# Reading an antibody interface on a DUF1905 protein

A tryptophan on one of the target's strands was the landmark of this site, touched by two heavy-chain loops of the starting antibody. Around it lay other aromatic side chains and a polar rim bearing lysines and arginines. The target was a DUF1905 domain-containing protein from an unclassified Sphingomonas.

Target sequence: MTDSDDPTHEFETALWRWTPEPPAKGSWHFVTIDGEAADAIRALGFERRMLGGARGFGAVRLRASVNGVPFETSAFPQKESGGYLLPVKAAVRKAAGVGEGDLVTIGLWA

Starting antibody Fv: VH: QVQLQESGPGLVKPSETLSLTCTVSGGSISGYTWSWIRQPPGKGLEWIGYIFLSEYTLYNPSLRSRVTISVDTSKNQFSLKLSSVTAADTAVYYCARTLSPYNGDRDVDAIWGQGTMVTVSS VL: DIQMTQSPSSLSASVGDRVTITCQASQDIGNDLNWYQQKPGKAPKLLIYDATKLQTGVPSRFSGSGSGTDFTFTISSLQPEDIATYYCQQNELEPYTFGLGTKVDIK

Predicted complex (target, then binder):
Amino acid sequence: MTDSDDPTHEFETALWRWTPEPPAKGSWHFVTIDGEAADAIRALGFERRMLGGARGFGAVRLRASVNGVPFETSAFPQKESGGYLLPVKAAVRKAAGVGEGDLVTIGLWA
Amino acid sequence: QVQLQESGPGLVKPSETLSLTCTVSGGSISGYTWSWIRQPPGKGLEWIGYIFLSEYTLYNPSLRSRVTISVDTSKNQFSLKLSSVTAADTAVYYCARTLSPYNGDRDVDAIWGQGTMVTVSS
Amino acid sequence: DIQMTQSPSSLSASVGDRVTITCQASQDIGNDLNWYQQKPGKAPKLLIYDATKLQTGVPSRFSGSGSGTDFTFTISSLQPEDIATYYCQQNELEPYTFGLGTKVDIK
């Protein structure tokens, strides 16, 4: 019995912050996923729609990591690019010691 | 200052679509997480789903096949459609601006509408 | 999905008593735990967010503690206006889920 828990995709990218137009407040932290990793997420979402009868398109729930810190989240499709946004929670950013502008290693189980 | 108000029919027939609108006044709909939550009479709260950045939706898996949440930025409104309703969908429906762990919500309150009762009955 | 087990389901206490409500998550949710108060016929009102942080305008007799899977909500000195049902709610992972509530009455 082999129990490999390595991510299926691993890559480095920048953590970036989105802020709304004033006077609205708050911010969101994302990484952008493209290329083969985005293709894998799209395939996972398609497989689930075929197995579960889920309607339409949309977010794909998956396991991820930021600098080895694991978490579960949803990847949201970007219509224009064909890629995905992966939001990164405050607790994950704190545990990984990362913030806006940092290069981070992303692991995906997709 | 920011206020949310639910509107829509209070009575819906089985198998039809429940349709509700939340009107946001005193603030912009942009840049926040907007949720629908329901509460069957005498019971607890159930999260239905949300929309953020006017575009990205996520729904409770138990309802996902029947739920659509959307935003009309020009009217400063967001809406819920729940198809194929049964008596089990009878509840008070709340719209809310809710907290998100993704954006550090330190400067943003949770704000709920007053709720609207929707009864599913012949 | 993350289940939130809240206890007790109800309690009665006297004015001035310390009231404690617990909430247990079925998996580690860090600090992504909120406490709501709901009075009859009204929408829920946020009291505590991020497990321990007091929402603006909420009296200091309300407090929260804990992290991970075990969380506690405390009213240090129960007042008549605190009669309500209290809910914990996690926002670590969708679907966001609520405890079943704790009804607090004055005896």

All structures and outcomes here came from computation, and none was measured at the bench. Antibody residues are marked heavy or light and numbered sequentially along each chain; unmarked residues belong to the target. Each trial was built on, and compared with, the best design so far, called the parent sequence.

## Heavy- and light-chain loops across the site

The first trial was heavy Asp105Asn, in CDR-H3, where the aspartate had no lasting contact with the target. The result was a better predicted binder and became the parent sequence. The asparagine rested against Lys25 and Gly26, perhaps because a neutral amide is easier to draw out of water than a carboxylate.

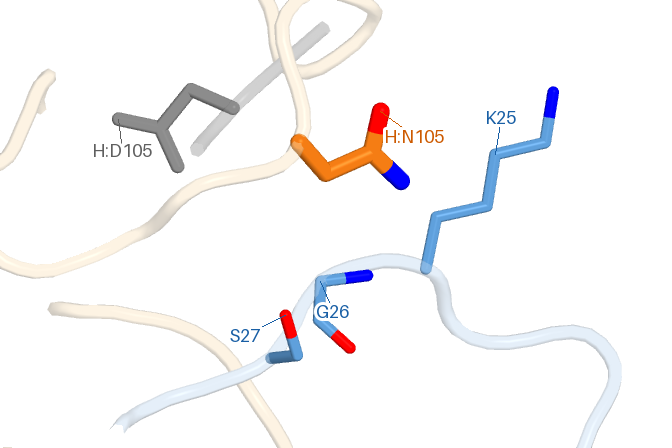
Heavy Asp105Asn near Lys25, Gly26 and Ser27, with the old side chain gray, the new one orange and target residues blue. These views use one predicted model apiece and draw its polar contacts as dashes; the text counts only contacts that most of the models share.

Heavy Phe52Pro replaced a CDR-H2 ring that lay against Phe30 and Phe76. This made a far poorer predicted binder, which could not be placed reliably on the target. Proline restricts the backbone and lacks an amide hydrogen, so it may have distorted the loop.

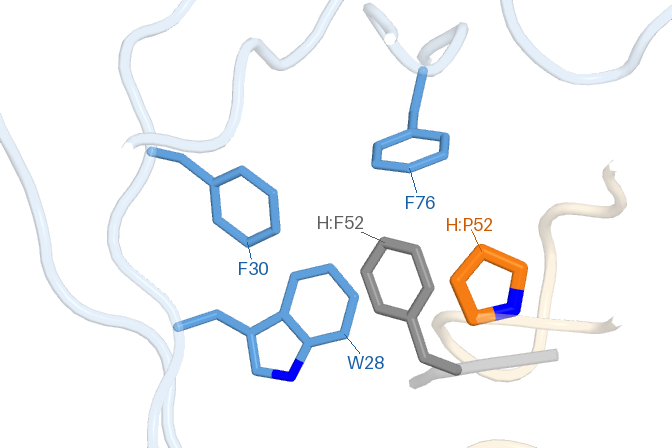
Heavy Phe52Pro with Trp28, Phe30 and Phe76.

Next came heavy Leu53Phe/light Glu94Thr. The CDR-H2 leucine had touched Trp18 and Phe30, while the CDR-L3 glutamate had a backbone hydrogen bond with Arg61. The variant was a much poorer predicted binder, with no trustworthy model of its complex. A rigid ring may have crowded the target's aromatics, but either swap could have been responsible.

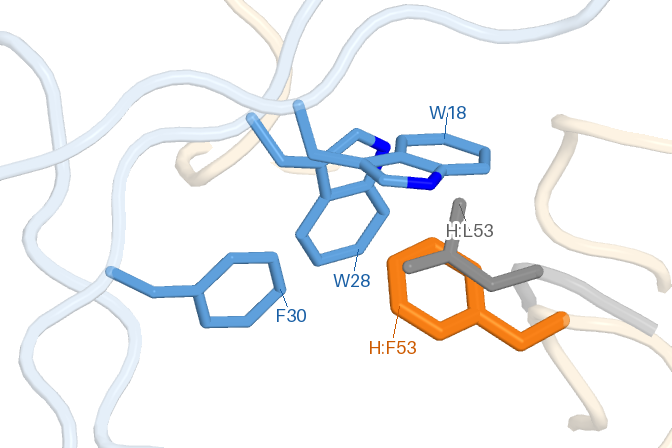
Heavy Leu53Phe beside Trp18, Trp28 and Phe30.

Heavy Thr33Leu/light Glu94Asn changed a CDR-H1 threonine that only grazed Trp28, along with the same glutamate at Arg61. A far poorer predicted binder resulted. The leucine met Trp28 and the asparagine kept the backbone bond. Lys89 gained a salt bridge to light Asp32 but lost its contact with heavy Tyr102 and its backbone hydrogen bond with light Glu92, suggesting that the pair had shifted the antibody's seating.

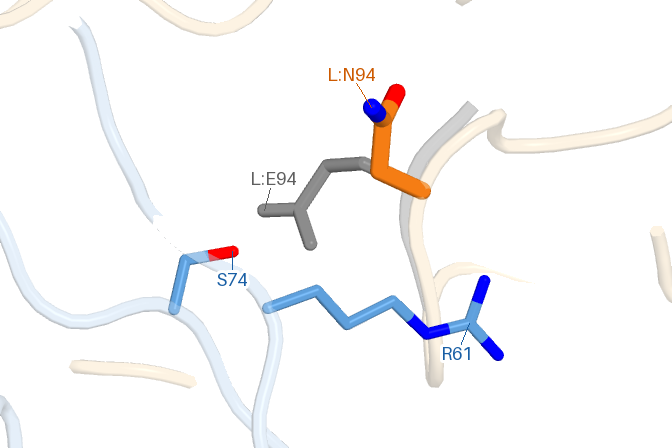
Light Glu94Asn with Arg61 and Ser74.

## The surface around Phe76

Heavy Tyr32Phe/heavy Tyr56Phe removed two hydroxyls, from a CDR-H1 ring on Ala24 and a CDR-H2 ring on Phe76 and Leu85. The design was a poorer predicted binder. Both rings kept their partners, and heavy Phe32 added Lys25. Lys89 again traded heavy Tyr102 for light Asp32, and heavy Phe52 left Phe30, so the cost may have been indirect.

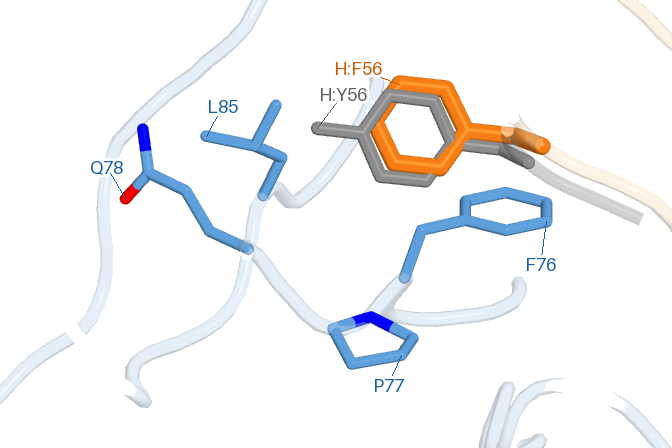
Heavy Tyr56Phe with Phe76, Pro77, Gln78 and Leu85.

Heavy Tyr56Leu altered only the tyrosine spanning Phe76 and Leu85, and it gave a poorer predicted binder. Leucine held Phe76 but no longer reached Leu85. In this parent sequence, the shorter, branched side chain probably covered too little of the patch.

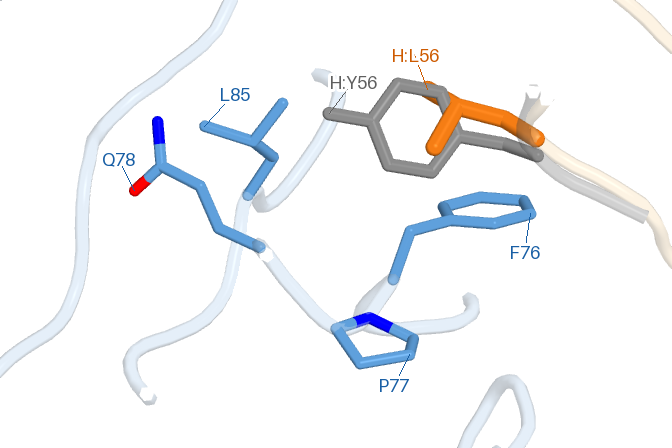
Heavy Tyr56Leu near Phe76 and Leu85.

In heavy Gly31Ser/heavy Leu58Ile, the CDR-H1 glycine had brushed Trp18, Pro20, Lys25 and Trp28, and the CDR-H2 leucine had rested on Ala59 and Phe76. Together the swaps produced a poorer predicted binder. Serine settled against Pro20, isoleucine kept both partners, and heavy Glu55 met Lys79. These contacts did not explain the decline.

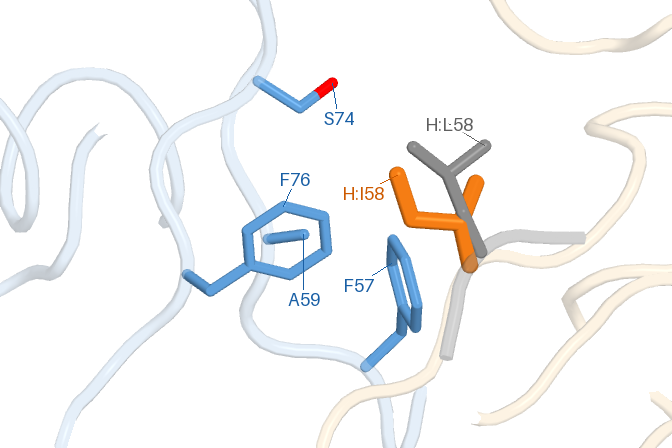
Heavy Leu58Ile among Phe57, Ala59, Ser74 and Phe76.

Heavy Tyr56Met/light Leu93Asp exchanged the tyrosine on Phe76 and Leu85 and a CDR-L3 leucine lying against Arg61 and Glu72. This was a poorer predicted binder than the parent sequence. Methionine retained both contacts and aspartate formed a salt bridge with Arg61. However, heavy Leu58 lost Ala59 and heavy Asn105 lost Gly26, which may have outweighed the new charge pair.

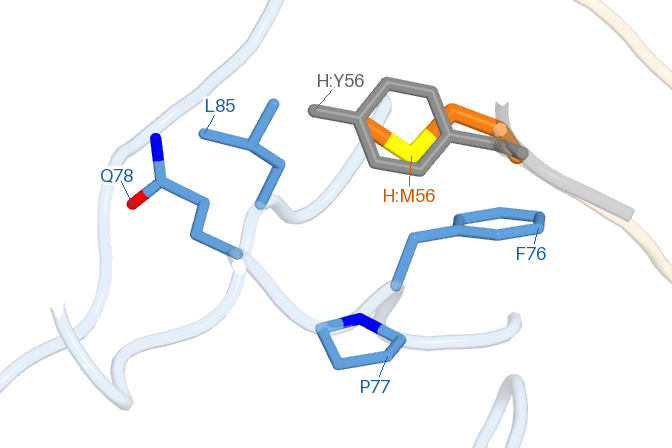
Heavy Tyr56Met beside Phe76 and Leu85.

## The polar rim and the aromatic patch

Heavy Gly104Asp/light Leu93Asp introduced two carboxylates. The CDR-H3 glycine had bonded backbone to backbone with Ser27, and the leucine had touched Arg61 and Glu72. The pair made a better predicted binder, and both swaps were carried forward.

Heavy Asp104 kept the backbone bond and added hydrogen bonds to Ser27 and His29, plus a salt bridge to Arg93. Light Asp93 paired with Arg61, although it sat near the like charge of Glu72. The network around heavy Asp104 was a plausible source of the gain, since hydrogen-bond donors and a positive charge suit a carboxylate, but neither swap was tested alone.

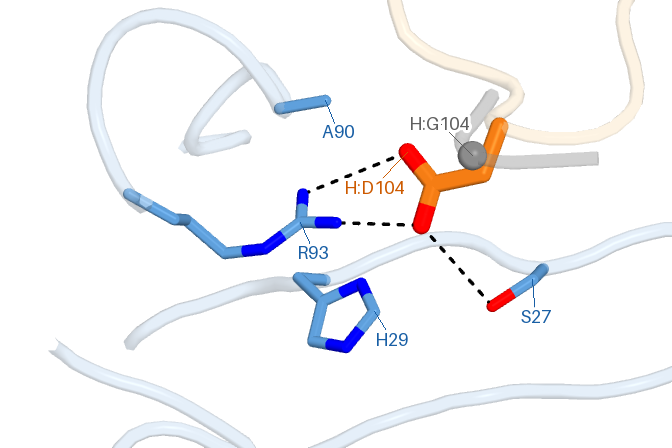
Heavy Gly104Asp with Ser27, His29, Ala90 and Arg93.

Heavy Phe52Met/heavy Tyr56Met replaced two CDR-H2 rings, the first then touching Trp28, Phe30 and Phe76, the second Phe76 and Leu85. A better predicted binder emerged and became the parent sequence. Heavy Met52 kept only Phe76, while heavy Met56 covered Phe30, Phe76 and Leu85. CDR-H3 gave up some packing on Trp28 and Phe76, so the gain was not simply a matter of more contact. The flexible methionines may have fitted well as a pair, given that heavy Met56 had earlier appeared in a poorer design.

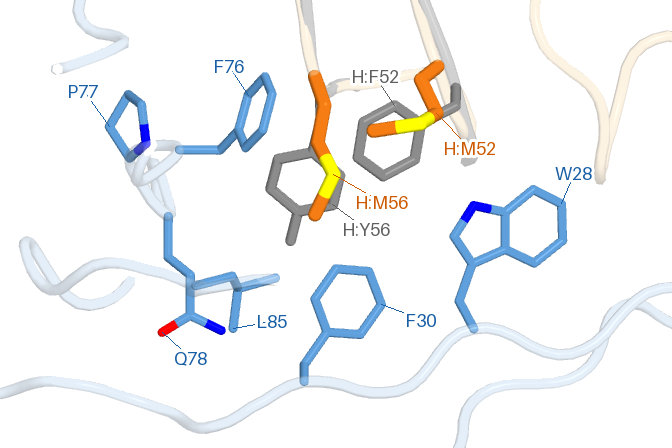
Heavy Phe52Met/heavy Tyr56Met with Trp28, Phe30, Phe76 and Leu85.

Heavy Met56Leu/heavy Pro101Thr changed the methionine on Phe30, Phe76 and Leu85 and a CDR-H3 proline on Lys89. It was a comparable predicted binder and was not kept. Leucine again fell short of Leu85, while threonine stayed against Lys89 and added a hydrogen bond to it. A loss and a gain may have cancelled.

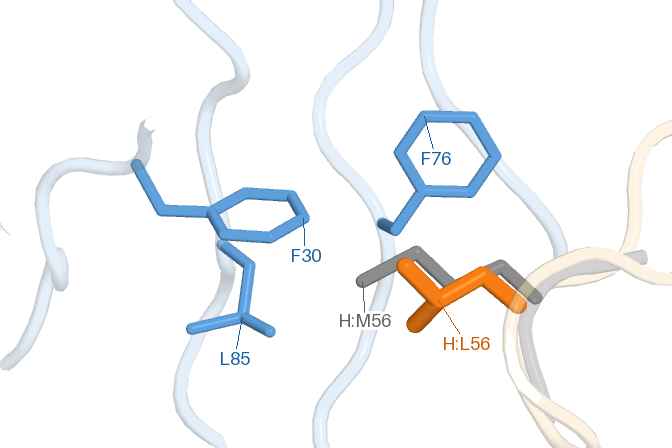
Heavy Met56Leu near Phe30, Phe76 and Leu85.

## Positions in CDR-H3, CDR-L1 and CDR-H2

Heavy Ser100Asn enlarged a CDR-H3 residue that only skimmed Trp28. The design was neither a better nor a poorer predicted binder, so the serine stayed. Asparagine made equally faint contact, and new polar interactions elsewhere, including a salt bridge from light Glu94 to Arg61, brought no evident benefit.

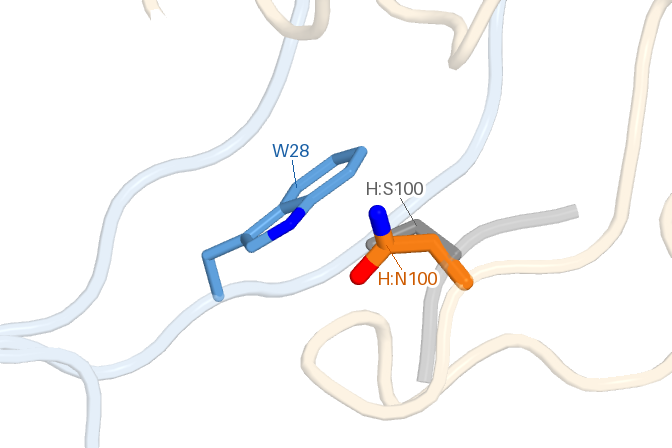
Heavy Ser100Asn beside Trp28.

Light Asn31Asp added a charge in CDR-L1, where the asparagine had no steady partner on the target. This gave a similar predicted binder and was not adopted. The aspartate found no partner either, probably because it lay too far away.

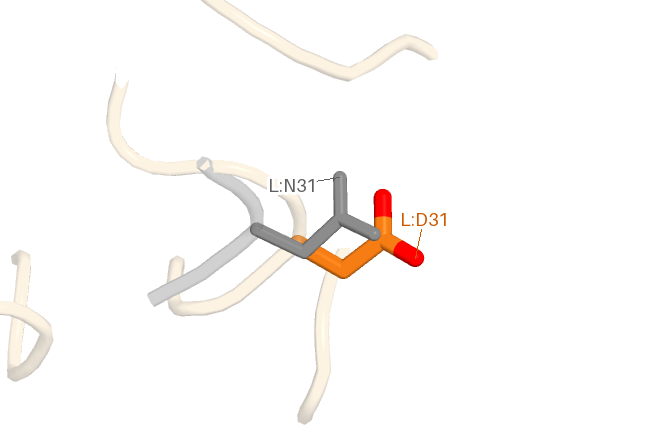
Light Asn31Asp, with no target residue near enough to be drawn.

Heavy Leu58Ala/heavy Pro101Thr replaced the leucine then touching Arg55, Ala59 and Phe76, and the proline on Lys89. The outcome was a roughly equal predicted binder, leaving the parent sequence in place. Alanine scarcely reached Ala59, threonine again hydrogen-bonded to Lys89, and heavy Met52 picked up Trp28. Either the leucine's packing mattered little or the gains offset its loss.

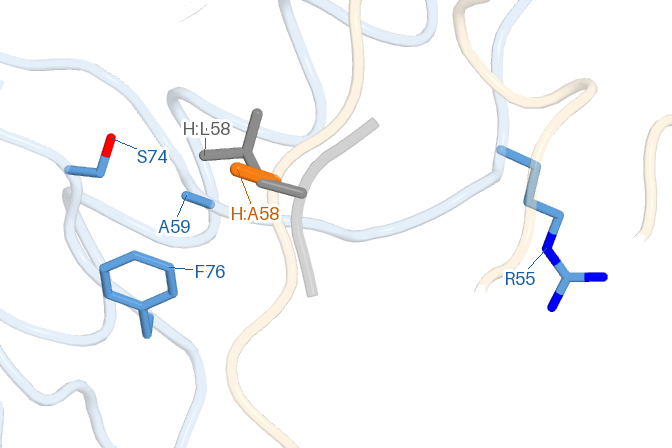
Heavy Leu58Ala with Arg55, Ala59, Ser74 and Phe76.

Heavy Leu53Gly removed the side chain nestled against Trp18, Trp28 and Phe30. What remained was a poorer predicted binder. Glycine made no lasting contact, and heavy Met56 slipped off Leu85. The leucine had probably both filled this nonpolar hollow and steadied the loop.

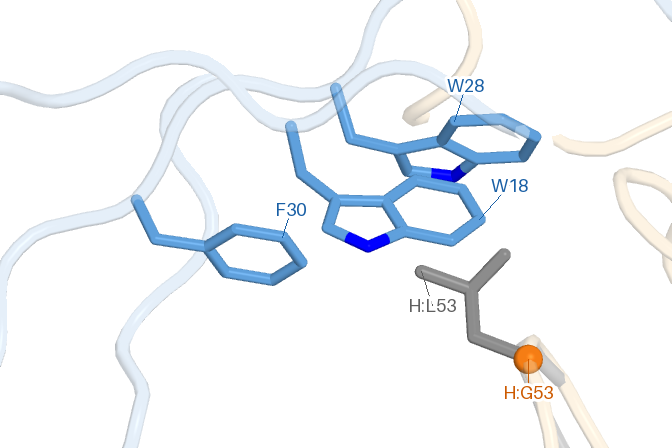
Heavy Leu53Gly beside Trp18, Trp28 and Phe30.

## The whole interface

The best design combined heavy Phe52Met/Tyr56Met/Gly104Asp/Asp105Asn with light Leu93Asp. It was a far better predicted binder than the starting antibody, and its interface was modelled with confidence.

Final sequence: VH: QVQLQESGPGLVKPSETLSLTCTVSGGSISGYTWSWIRQPPGKGLEWIGYIMLSEMTLYNPSLRSRVTISVDTSKNQFSLKLSSVTAADTAVYYCARTLSPYNDNRDVDAIWGQGTMVTVSS VL: DIQMTQSPSSLSASVGDRVTITCQASQDIGNDLNWYQQKPGKAPKLLIYDATKLQTGVPSRFSGSGSGTDFTFTISSLQPEDIATYYCQQNEDEPYTFGLGTKVDIK

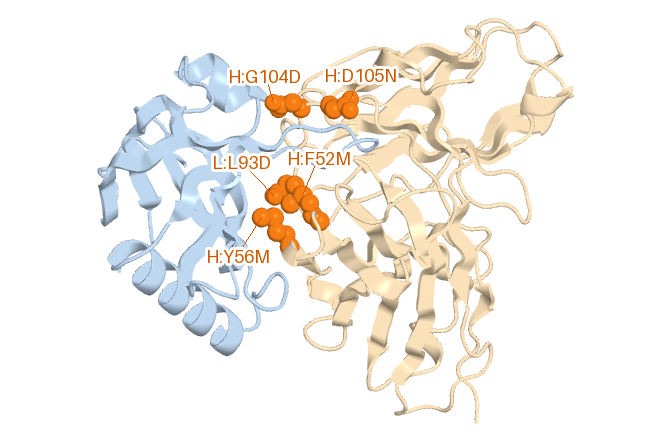
The final complex, with the target pale blue, the antibody pale orange and side chains that differ from the start as orange spheres.

Over the aromatic patch, the predictions favored nonpolar, adaptable CDR-H2 side chains: heavy Leu53 against Trp18, Trp28 and Phe30, and heavy Met52 and Met56 together on Phe76, the latter also reaching Phe30 and Leu85. At the rim they favored designs with carboxylates facing positive charges: heavy Asp104 at Arg93, light Asp93 at Arg61, and the untested original light Glu92 at Lys89. Neutral asparagine was preferred to aspartate at heavy 105, although its contacts did not persist in the final model. Heavy 100 and light 31 tolerated the swaps tried, as did heavy 58 and 101 when changed together.

The predictions disfavored proline at heavy 52, glycine at heavy 53, and a lone swap of tyrosine for leucine at heavy 56. They also suggested caution with larger side chains at heavy 33 or 53 and with replacing light Glu94, though those swaps were seen only in pairs.